Nanobody substitutions against an HrcA domain protein

The target was the heat-inducible transcription repressor HrcA C-terminal domain-containing protein from the Parcubacteria group.

Target sequence: MLIIKMETRQQEILNLVIKEYSETAEPVGSQILVEKYKLDISPAPVRMEMVELSEGGYLNQPYTSAGRVPTDKAYRFFVDQLPPGQSFRQ

Starting nanobody, numbered sequentially along the chain: QVQLQESGGGLVQPGGSLRLSCAASGFTSNTLYMSWVRQAPGEGREWVSGITIGTGSTDYADSVKGRFTIARDNVKNTLYLLMDSLKSDDTAVYYCAKLYLEEYGGSYGIGVSWGQGTQVTVSS

Folding the sequences together gives this model.
């Protein structure tokens, strides 16, 4: 089966937004991802990937100046992409 | 690894109701989302409904909206699908799916666990 996937960096960022939100229930910003998860890149590129994920419907900005939260589309994407017994890793 | 066990399927007449259950057991990881997915004979899988664990947000496929209700009992770690106004088109094997985080090297991955499924047959 051909698996269509996001770019690796974009996938990693989505995973971390989901993790951070699952733990805090607070909108997630790029700076907290870089600092808490010690990413090797600055917040600006991370923010740009988060904007792209939002434009794709995977993240939402619940109010002006808020960080991002995962949408139901984000979770459904993983369920639709993975056959039984497999996982997305990276 | 999380083990999921569906139950509650069976044979029902059109217009009838069923409640499916999905019990989780075994060791666990951070649960993000749980859902019901169905597969009719000779067809692909169809996502039916899901619930986001952090927010409790629910969503439904258009084909079941207004007829099915997803619910979770956090204490029992059990997912339910309440199915009302059943139609012959709802005939399928229904699977419970659980989306979870797992550690992978210096980063995190997203994994999915599936149950073995429970048969729902709506026969006129």
């Amino acid at each position: 089966m051909l698996i269509i996937k996001m770019e690796t960096r974009q996938q990693e960022i989505l995973n971390l937004v989901i993790k951070e939100y699952s733990e805090t229930a607070e909108p997630v910003g790029s700076q907290i991802l870089v600092e808490k998860y010690k990413l090797d890149i600055s917040p600006a590129p991370v923010r740009m990937e988060m904007v792209e994920l939002s434009e794709g419907g995977y993240l939402n900005q619940p109010y002006t100046s808020a960080g991002r939260v995962p949408t139901d589309k984000a979770y459904r994407f993983f369920v639709d992409q993975l056959p039984p017994g497999q996982s997305f890793r990276q | 690894q999380v083990q999921l066990q569906e139950s509650g399927g069976g044979l029902v007449q059109p217009g009838g109701s069923l409640r499916l259950s999905c019990a989780a057991s075994g060791f666990t990881s951070n649960t993000l989302y749980m859902s019901w997915v169905r597969q009719a004979p000779g067809e692909g899988r169809e996502w039916v409904s899901g619930i986001t664990i952090g927010t409790g947000s629910t969503d439904y496929a258009d084909s079941v909206k207004g007829r099915f209700t997803i619910a979770r009992d956090n204490v029992k770690n059990t997912l339910y699908l309440l199915m009302d106004s059943l139609k012959s088109d709802d005939t399928a094997v229904y699977y419970c799916a659980k989306l979870y985080l797992e550690e992978y090297g210096g980063s995190y991955g997203i994994g999915v666990s599936w149950g073995q499924g429970t048969q729902v047959t709506v026969s006129s």

All structures were computer models, and the effects on binding were predicted from them rather than measured.

The first candidate, Y33A+Y104H, ranked worse than the starting nanobody, which remained the reference. In CDR1, Y33 had rested against target Y75 and V79, whereas alanine reached only Y75. In CDR3, histidine gave up the packing of Y104 on target R89. The binder also shifted and lost two hydrogen bonds to target D72, so the cost could not be assigned to either substitution.

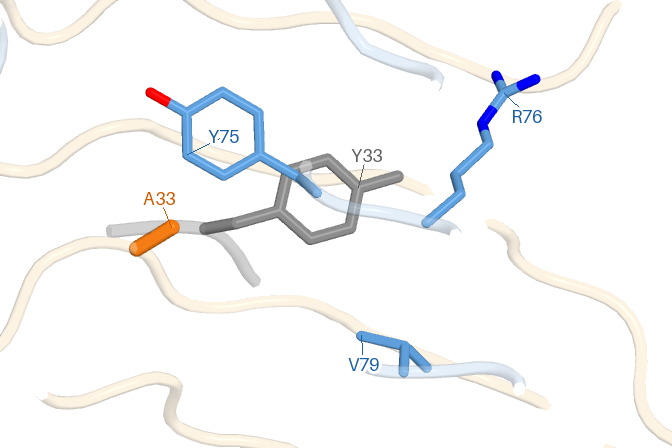
Y33A near target Y75, R76 and V79, with the old side chain gray, the new one orange and target residues blue. Here and below, any dashes link polar atoms that lie close in one sampled model; a bond that most other predictions lack is treated as absent in the text.

S57R+D59E, in CDR2, also ranked worse. Arginine turned a hydrogen bond with target D72 into a salt bridge, but glutamate kept a negative charge beside that same aspartate. The pose moved and binder T52 lost its hydrogen bond to D72, which may have offset the new bridge.

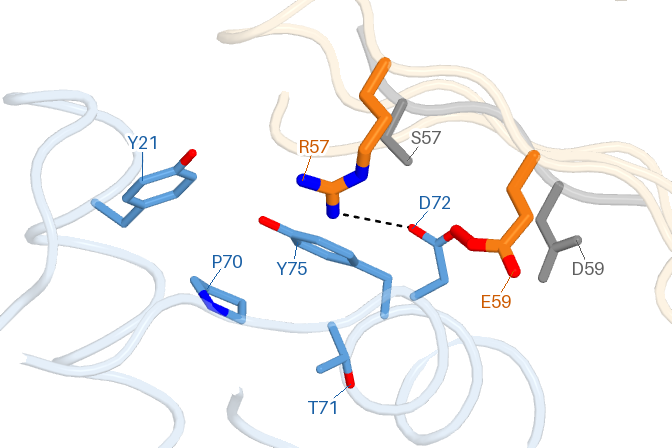
S57R+D59E near target Y21, P70, T71, D72 and Y75.

Pairing Y33S+Y104A gave a worse ranking. Serine retained target Y75 but not V79, and alanine no longer touched target R89. Removing two aromatic rings probably left too little surface in contact.

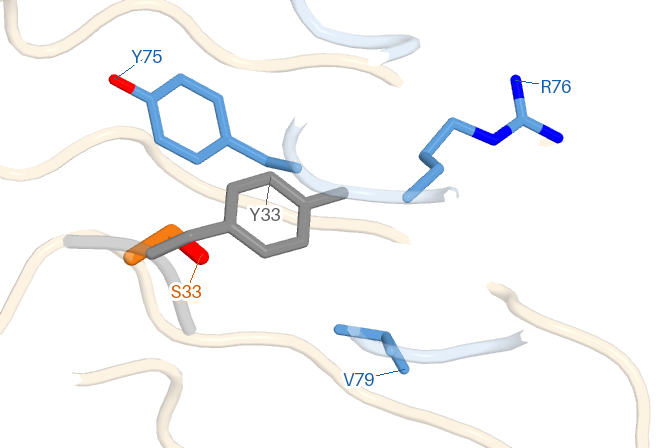
Y33S beside target Y75, R76 and V79.

Y33W alone ranked worse. The larger ring kept target Y75 and V79 and added R76, but binder L32 and T52 came away from Y75, and T52 lost its hydrogen bond to target D72. In this setting, tryptophan seemed to gain contact at its neighbours' expense.

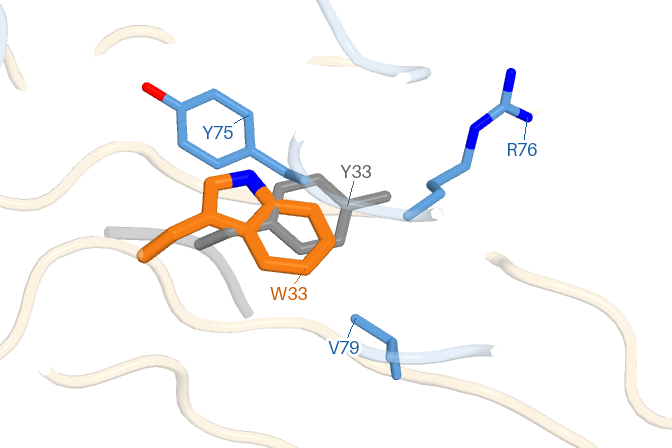
Y33W with target Y75, R76 and V79.

Next, Y33M+Y104G ranked worse. Methionine held target Y75 without V79, while glycine had no side chain to lay against target R89. A new salt bridge between binder D59 and target R76 apparently did not make up for the lost packing.

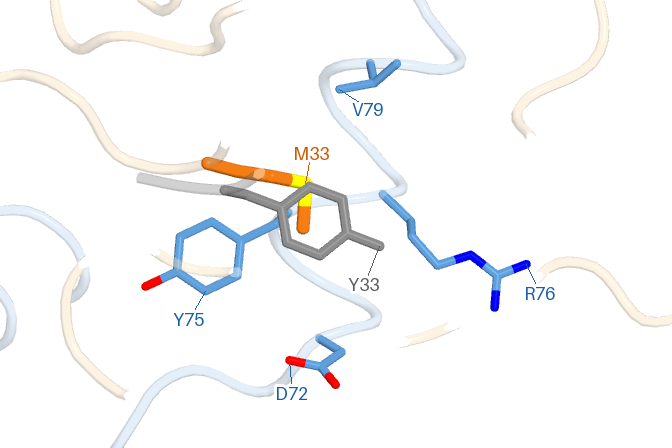
Y33M among target D72, Y75, R76 and V79.

With T55S+S107F, the design ranked worse. Serine in CDR2 settled against target Y21, which threonine had only grazed, while phenylalanine in CDR3 lost a faint contact with target Q90 and found no steady partner. Binder S57 also lost its hydrogen bond to target D72.

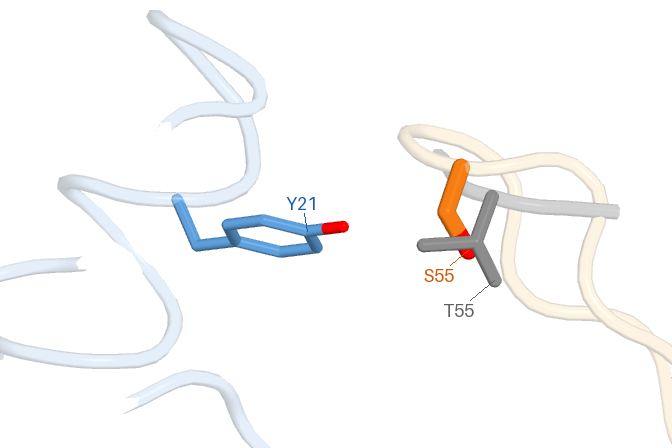
T55S next to target Y21.

S107F by itself ranked worse as well. It exchanged a glancing contact with target Q90 for one with E12, and the binder shifted, losing the hydrogen bonds from its T52 and S57 to target D72. The ring apparently found no hydrophobic surface to cover in return.

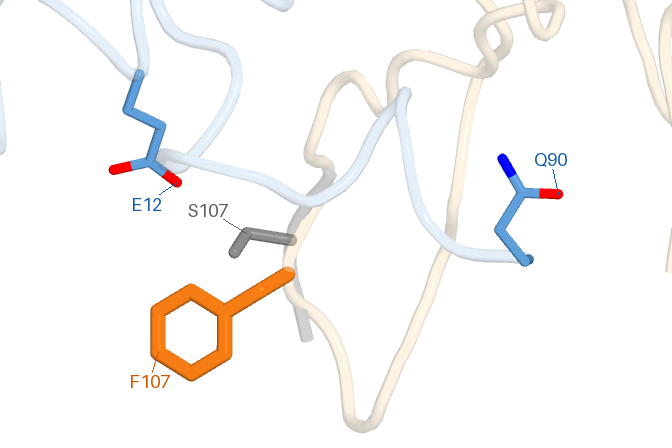
S107F with target E12 and Q90.

D59F ranked better and became the reference. Aspartate had placed a negative charge close to target D72, whereas phenylalanine packed against that residue. The pose adjusted, bringing binder L99 onto target V79 and binder V112 onto target F78. Relief of repulsion and the extra packing plausibly outweighed the loss of both hydrogen bonds to D72.

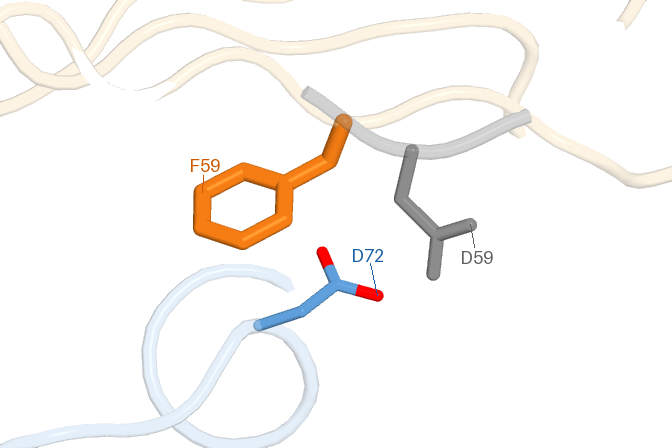
D59F beside target D72.

On this new background, L99W+V112M ranked far worse. Binder L99 had sat against target Y75, F78 and V79, and binder V112 against target F78 and L82. The altered nanobody could not be placed reliably, so crowding of this hydrophobic patch by larger side chains was only a possible explanation.

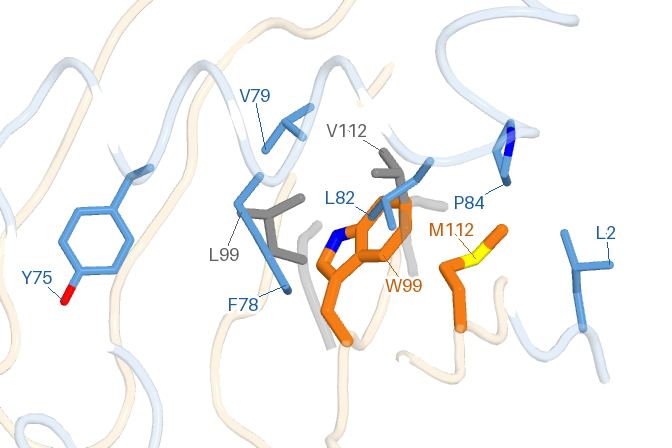
L99W+V112M among target L2, Y75, F78, V79, L82 and P84.

L32E+T55M likewise ranked far worse. Glutamate still touched target I18 and added a hydrogen bond to S22, and methionine kept threonine's contacts with target Y21 and A25. However, binder L99 lost target V79 and binder I110 lost target I18. Putting a charge against nonpolar I18 may have been costly, although neither substitution was tried alone.

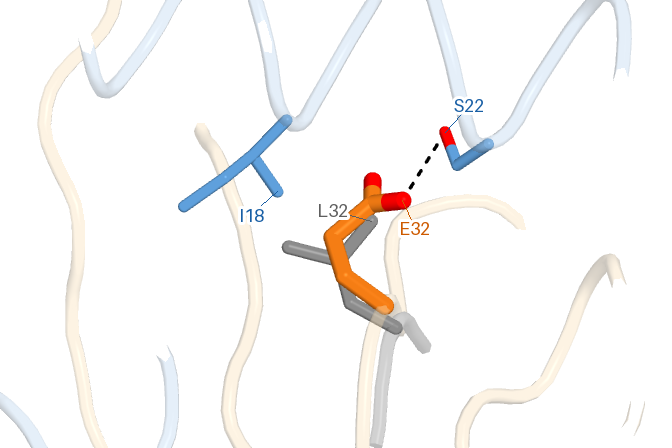
L32E near target I18 and S22.

The candidate carrying L99Y+Y108F ranked far worse. It adopted a different pose, with binder position 99 leaving target Y75, F78 and V79 for L82 and a hydrogen bond to Q86. The backbone hydrogen bond at binder position 108 moved from target N15 to E12. A bulkier, more polar side chain may have fitted poorly into the leucine's site.

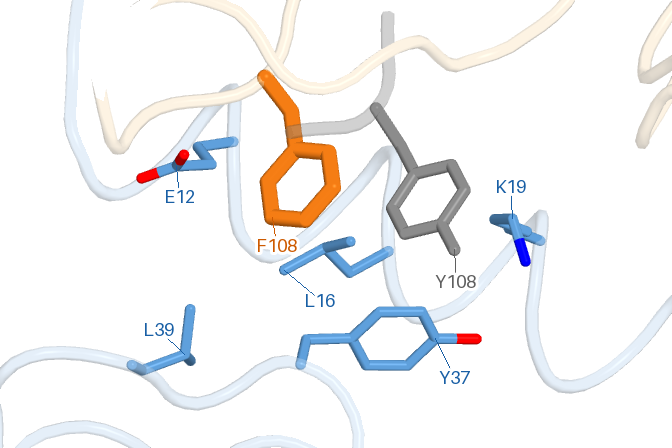
Y108F with target E12, L16, K19, Y37 and L39.

Y33W+Y108F ranked better, and both substitutions joined D59F in the reference. Tryptophan lay against target D72 and Y75, while binder V112 took up target V79. F108 kept target L16 and K19, gave up Y37 and the hydrogen bond to N15, and packed against N15 and Q90, forming a backbone-to-backbone hydrogen bond with Q90. Since Y33W alone had hurt the starting design, the gain could have come from F108, from the pairing, or from tryptophan fitting better alongside binder F59.

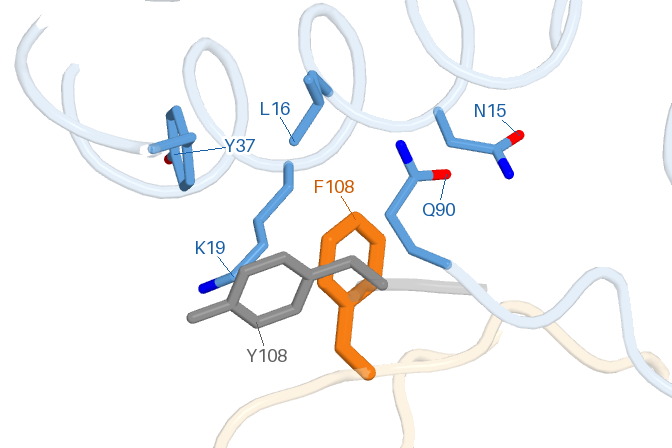
Y108F among target N15, L16, K19, Y37 and Q90.

F59N+G111L ranked worse than this reference. Asparagine still touched target D72, and leucine packed against target S87, where glycine had only brushed L82, Q86 and S87. The contacts did not explain the decline, though losing either an aromatic surface or glycine's backbone freedom could have contributed.

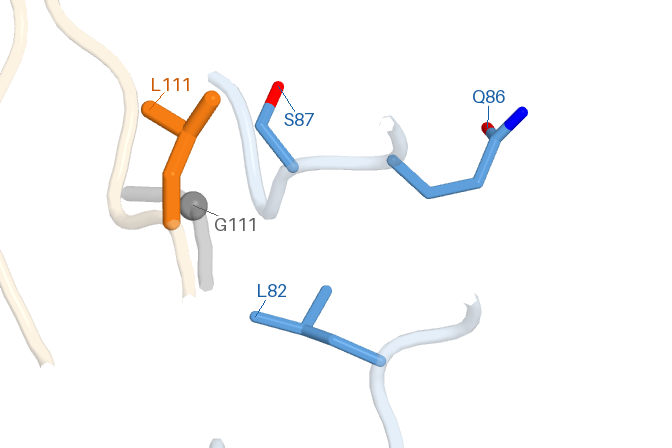
G111L near target L82, Q86 and S87.

G54V+S107F left the ranking about the same and was not kept. Valine reached target Y21, S22 and A25, where glycine had made no lasting contact, while phenylalanine merely skimmed target Q90, much as serine had. Given the earlier result for S107F, a gain and a loss may have cancelled.

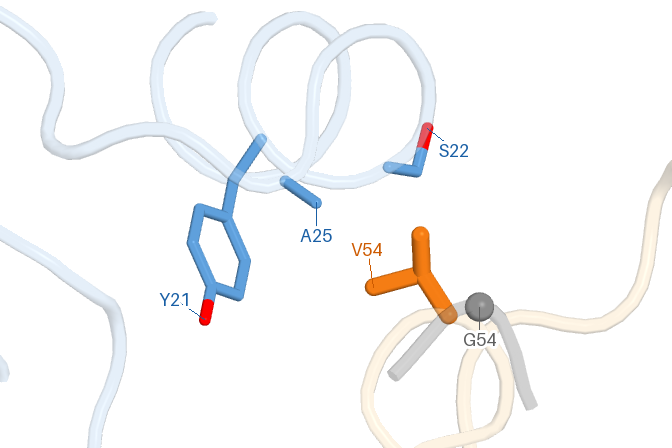
G54V beside target Y21, S22 and A25.

T55G+G109T ranked roughly level with the reference, which again stayed in place. Glycine gave up packing on target Y21 and A25, while the new threonine firmed up a marginal contact with target R89. Contact seemed to move from CDR2 to CDR3 without net benefit.

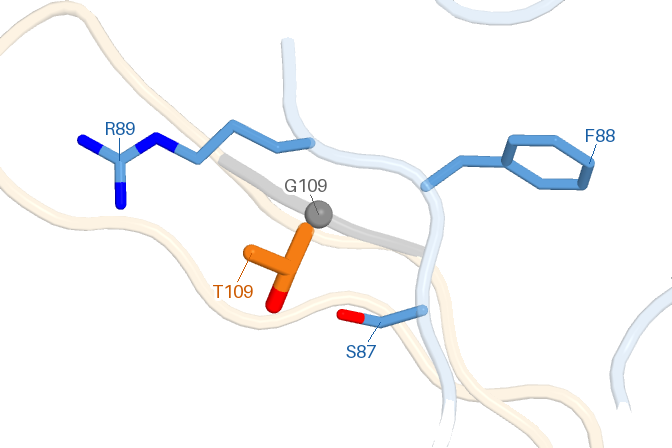
G109T with target S87, F88 and R89.

For F59D+I110M, the ranking was far worse. Aspartate restored the like charge beside target D72. Methionine preserved isoleucine's packing on target N15, I18 and F78 but lost the backbone hydrogen bond with target F88. Renewed repulsion fitted the earlier D59F result, and the broken backbone pairing may have added to the cost.

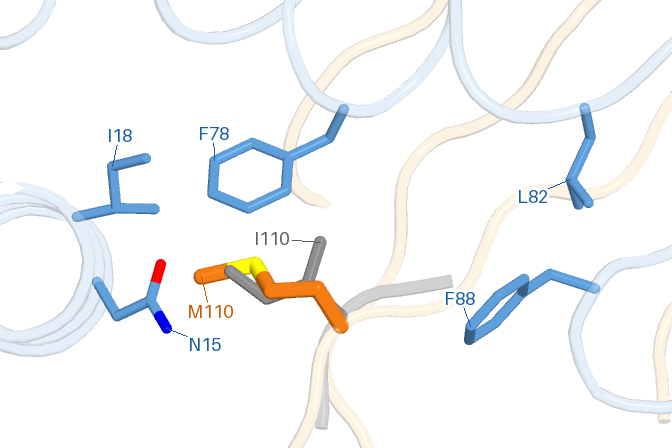
I110M among target N15, I18, F78, L82 and F88.

G54V+E103D ranked better and was carried forward. Valine again covered target Y21, S22 and A25. Binder E103 had formed a salt bridge with target K19 while sitting near the like-charged target E23, and the shorter aspartate withdrew from both. The added packing was a plausible source of the gain, but reduced repulsion could also have helped.

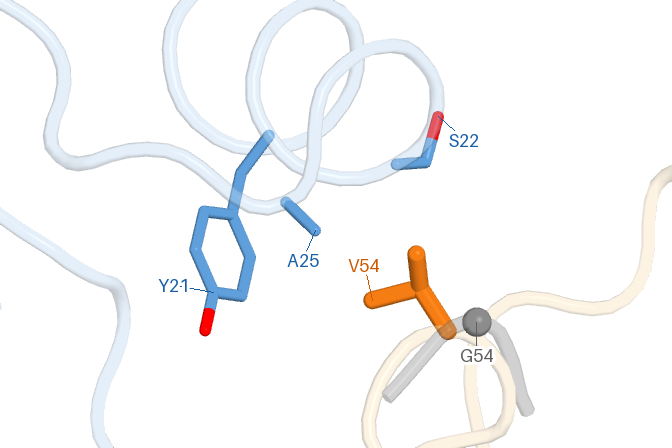
G54V with target Y21, S22 and A25.

T52S+F108Y ranked far worse. Serine lost threonine's contact with target Y75. Tyrosine kept only target K19, losing N15, L16 and Q90 along with the backbone hydrogen bond there, and binder I110 lost its backbone bond to target F88. The added hydroxyl may have unsettled CDR3 in this pose, although its effect was not separated from that of T52S.

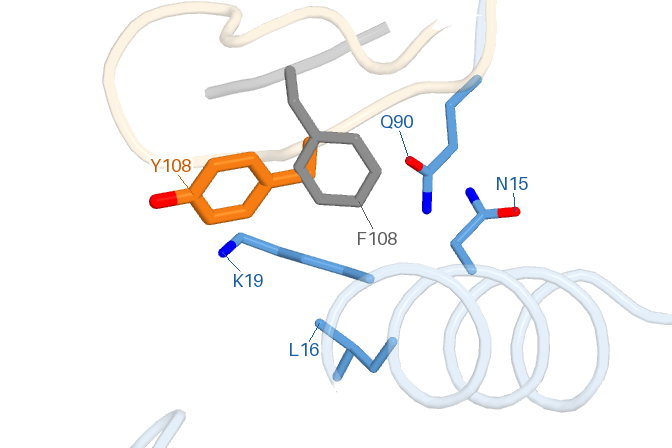
F108Y near target N15, L16, K19 and Q90.

The best design overall was Y33W+G54V+D59F+E103D+Y108F, which ranked far better than the start and had a confidently predicted interface.

Final sequence: QVQLQESGGGLVQPGGSLRLSCAASGFTSNTLWMSWVRQAPGEGREWVSGITIVTGSTFYADSVKGRFTIARDNVKNTLYLLMDSLKSDDTAVYYCAKLYLEDYGGSFGIGVSWGQGTQVTVSS

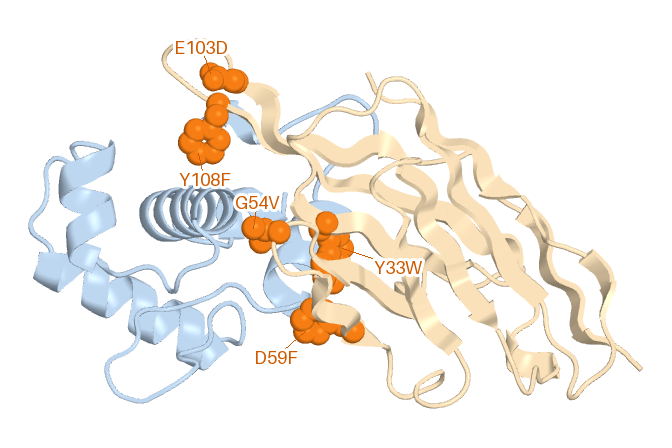
The whole final complex, with the target pale blue, the binder pale orange and side chains that differ from the start as orange spheres.

Taken together, the predictions favored a largely nonpolar binder surface laid over the target's helices. In CDR3, this meant leucine at 99 against target Y75, F78 and V79, valine at 112 against target V79 and L82, and isoleucine at 110 against target N15, I18 and F78. Phenylalanine at 108 covered target N15, L16 and K19, and binder positions 108 and 110 paired their backbones with target Q90 and F88. In the other loops, the favored design had an uncharged aromatic at 59 beside target D72, an aromatic at 33 and threonine at 52 on target Y75, leucine at 32 on target I18, and a small branched side chain at 54 on target Y21, S22 and A25.

The clearest things to avoid for predicted binding were an acidic side chain at binder position 59 and phenylalanine at 107, both supported by single substitutions. Paired substitutions argued more tentatively against enlarging binder residues 99 or 112, placing a charge at 32, shrinking the aromatics at 33 and 104, or disturbing the backbone pairing between CDR3 and the target's terminal strand.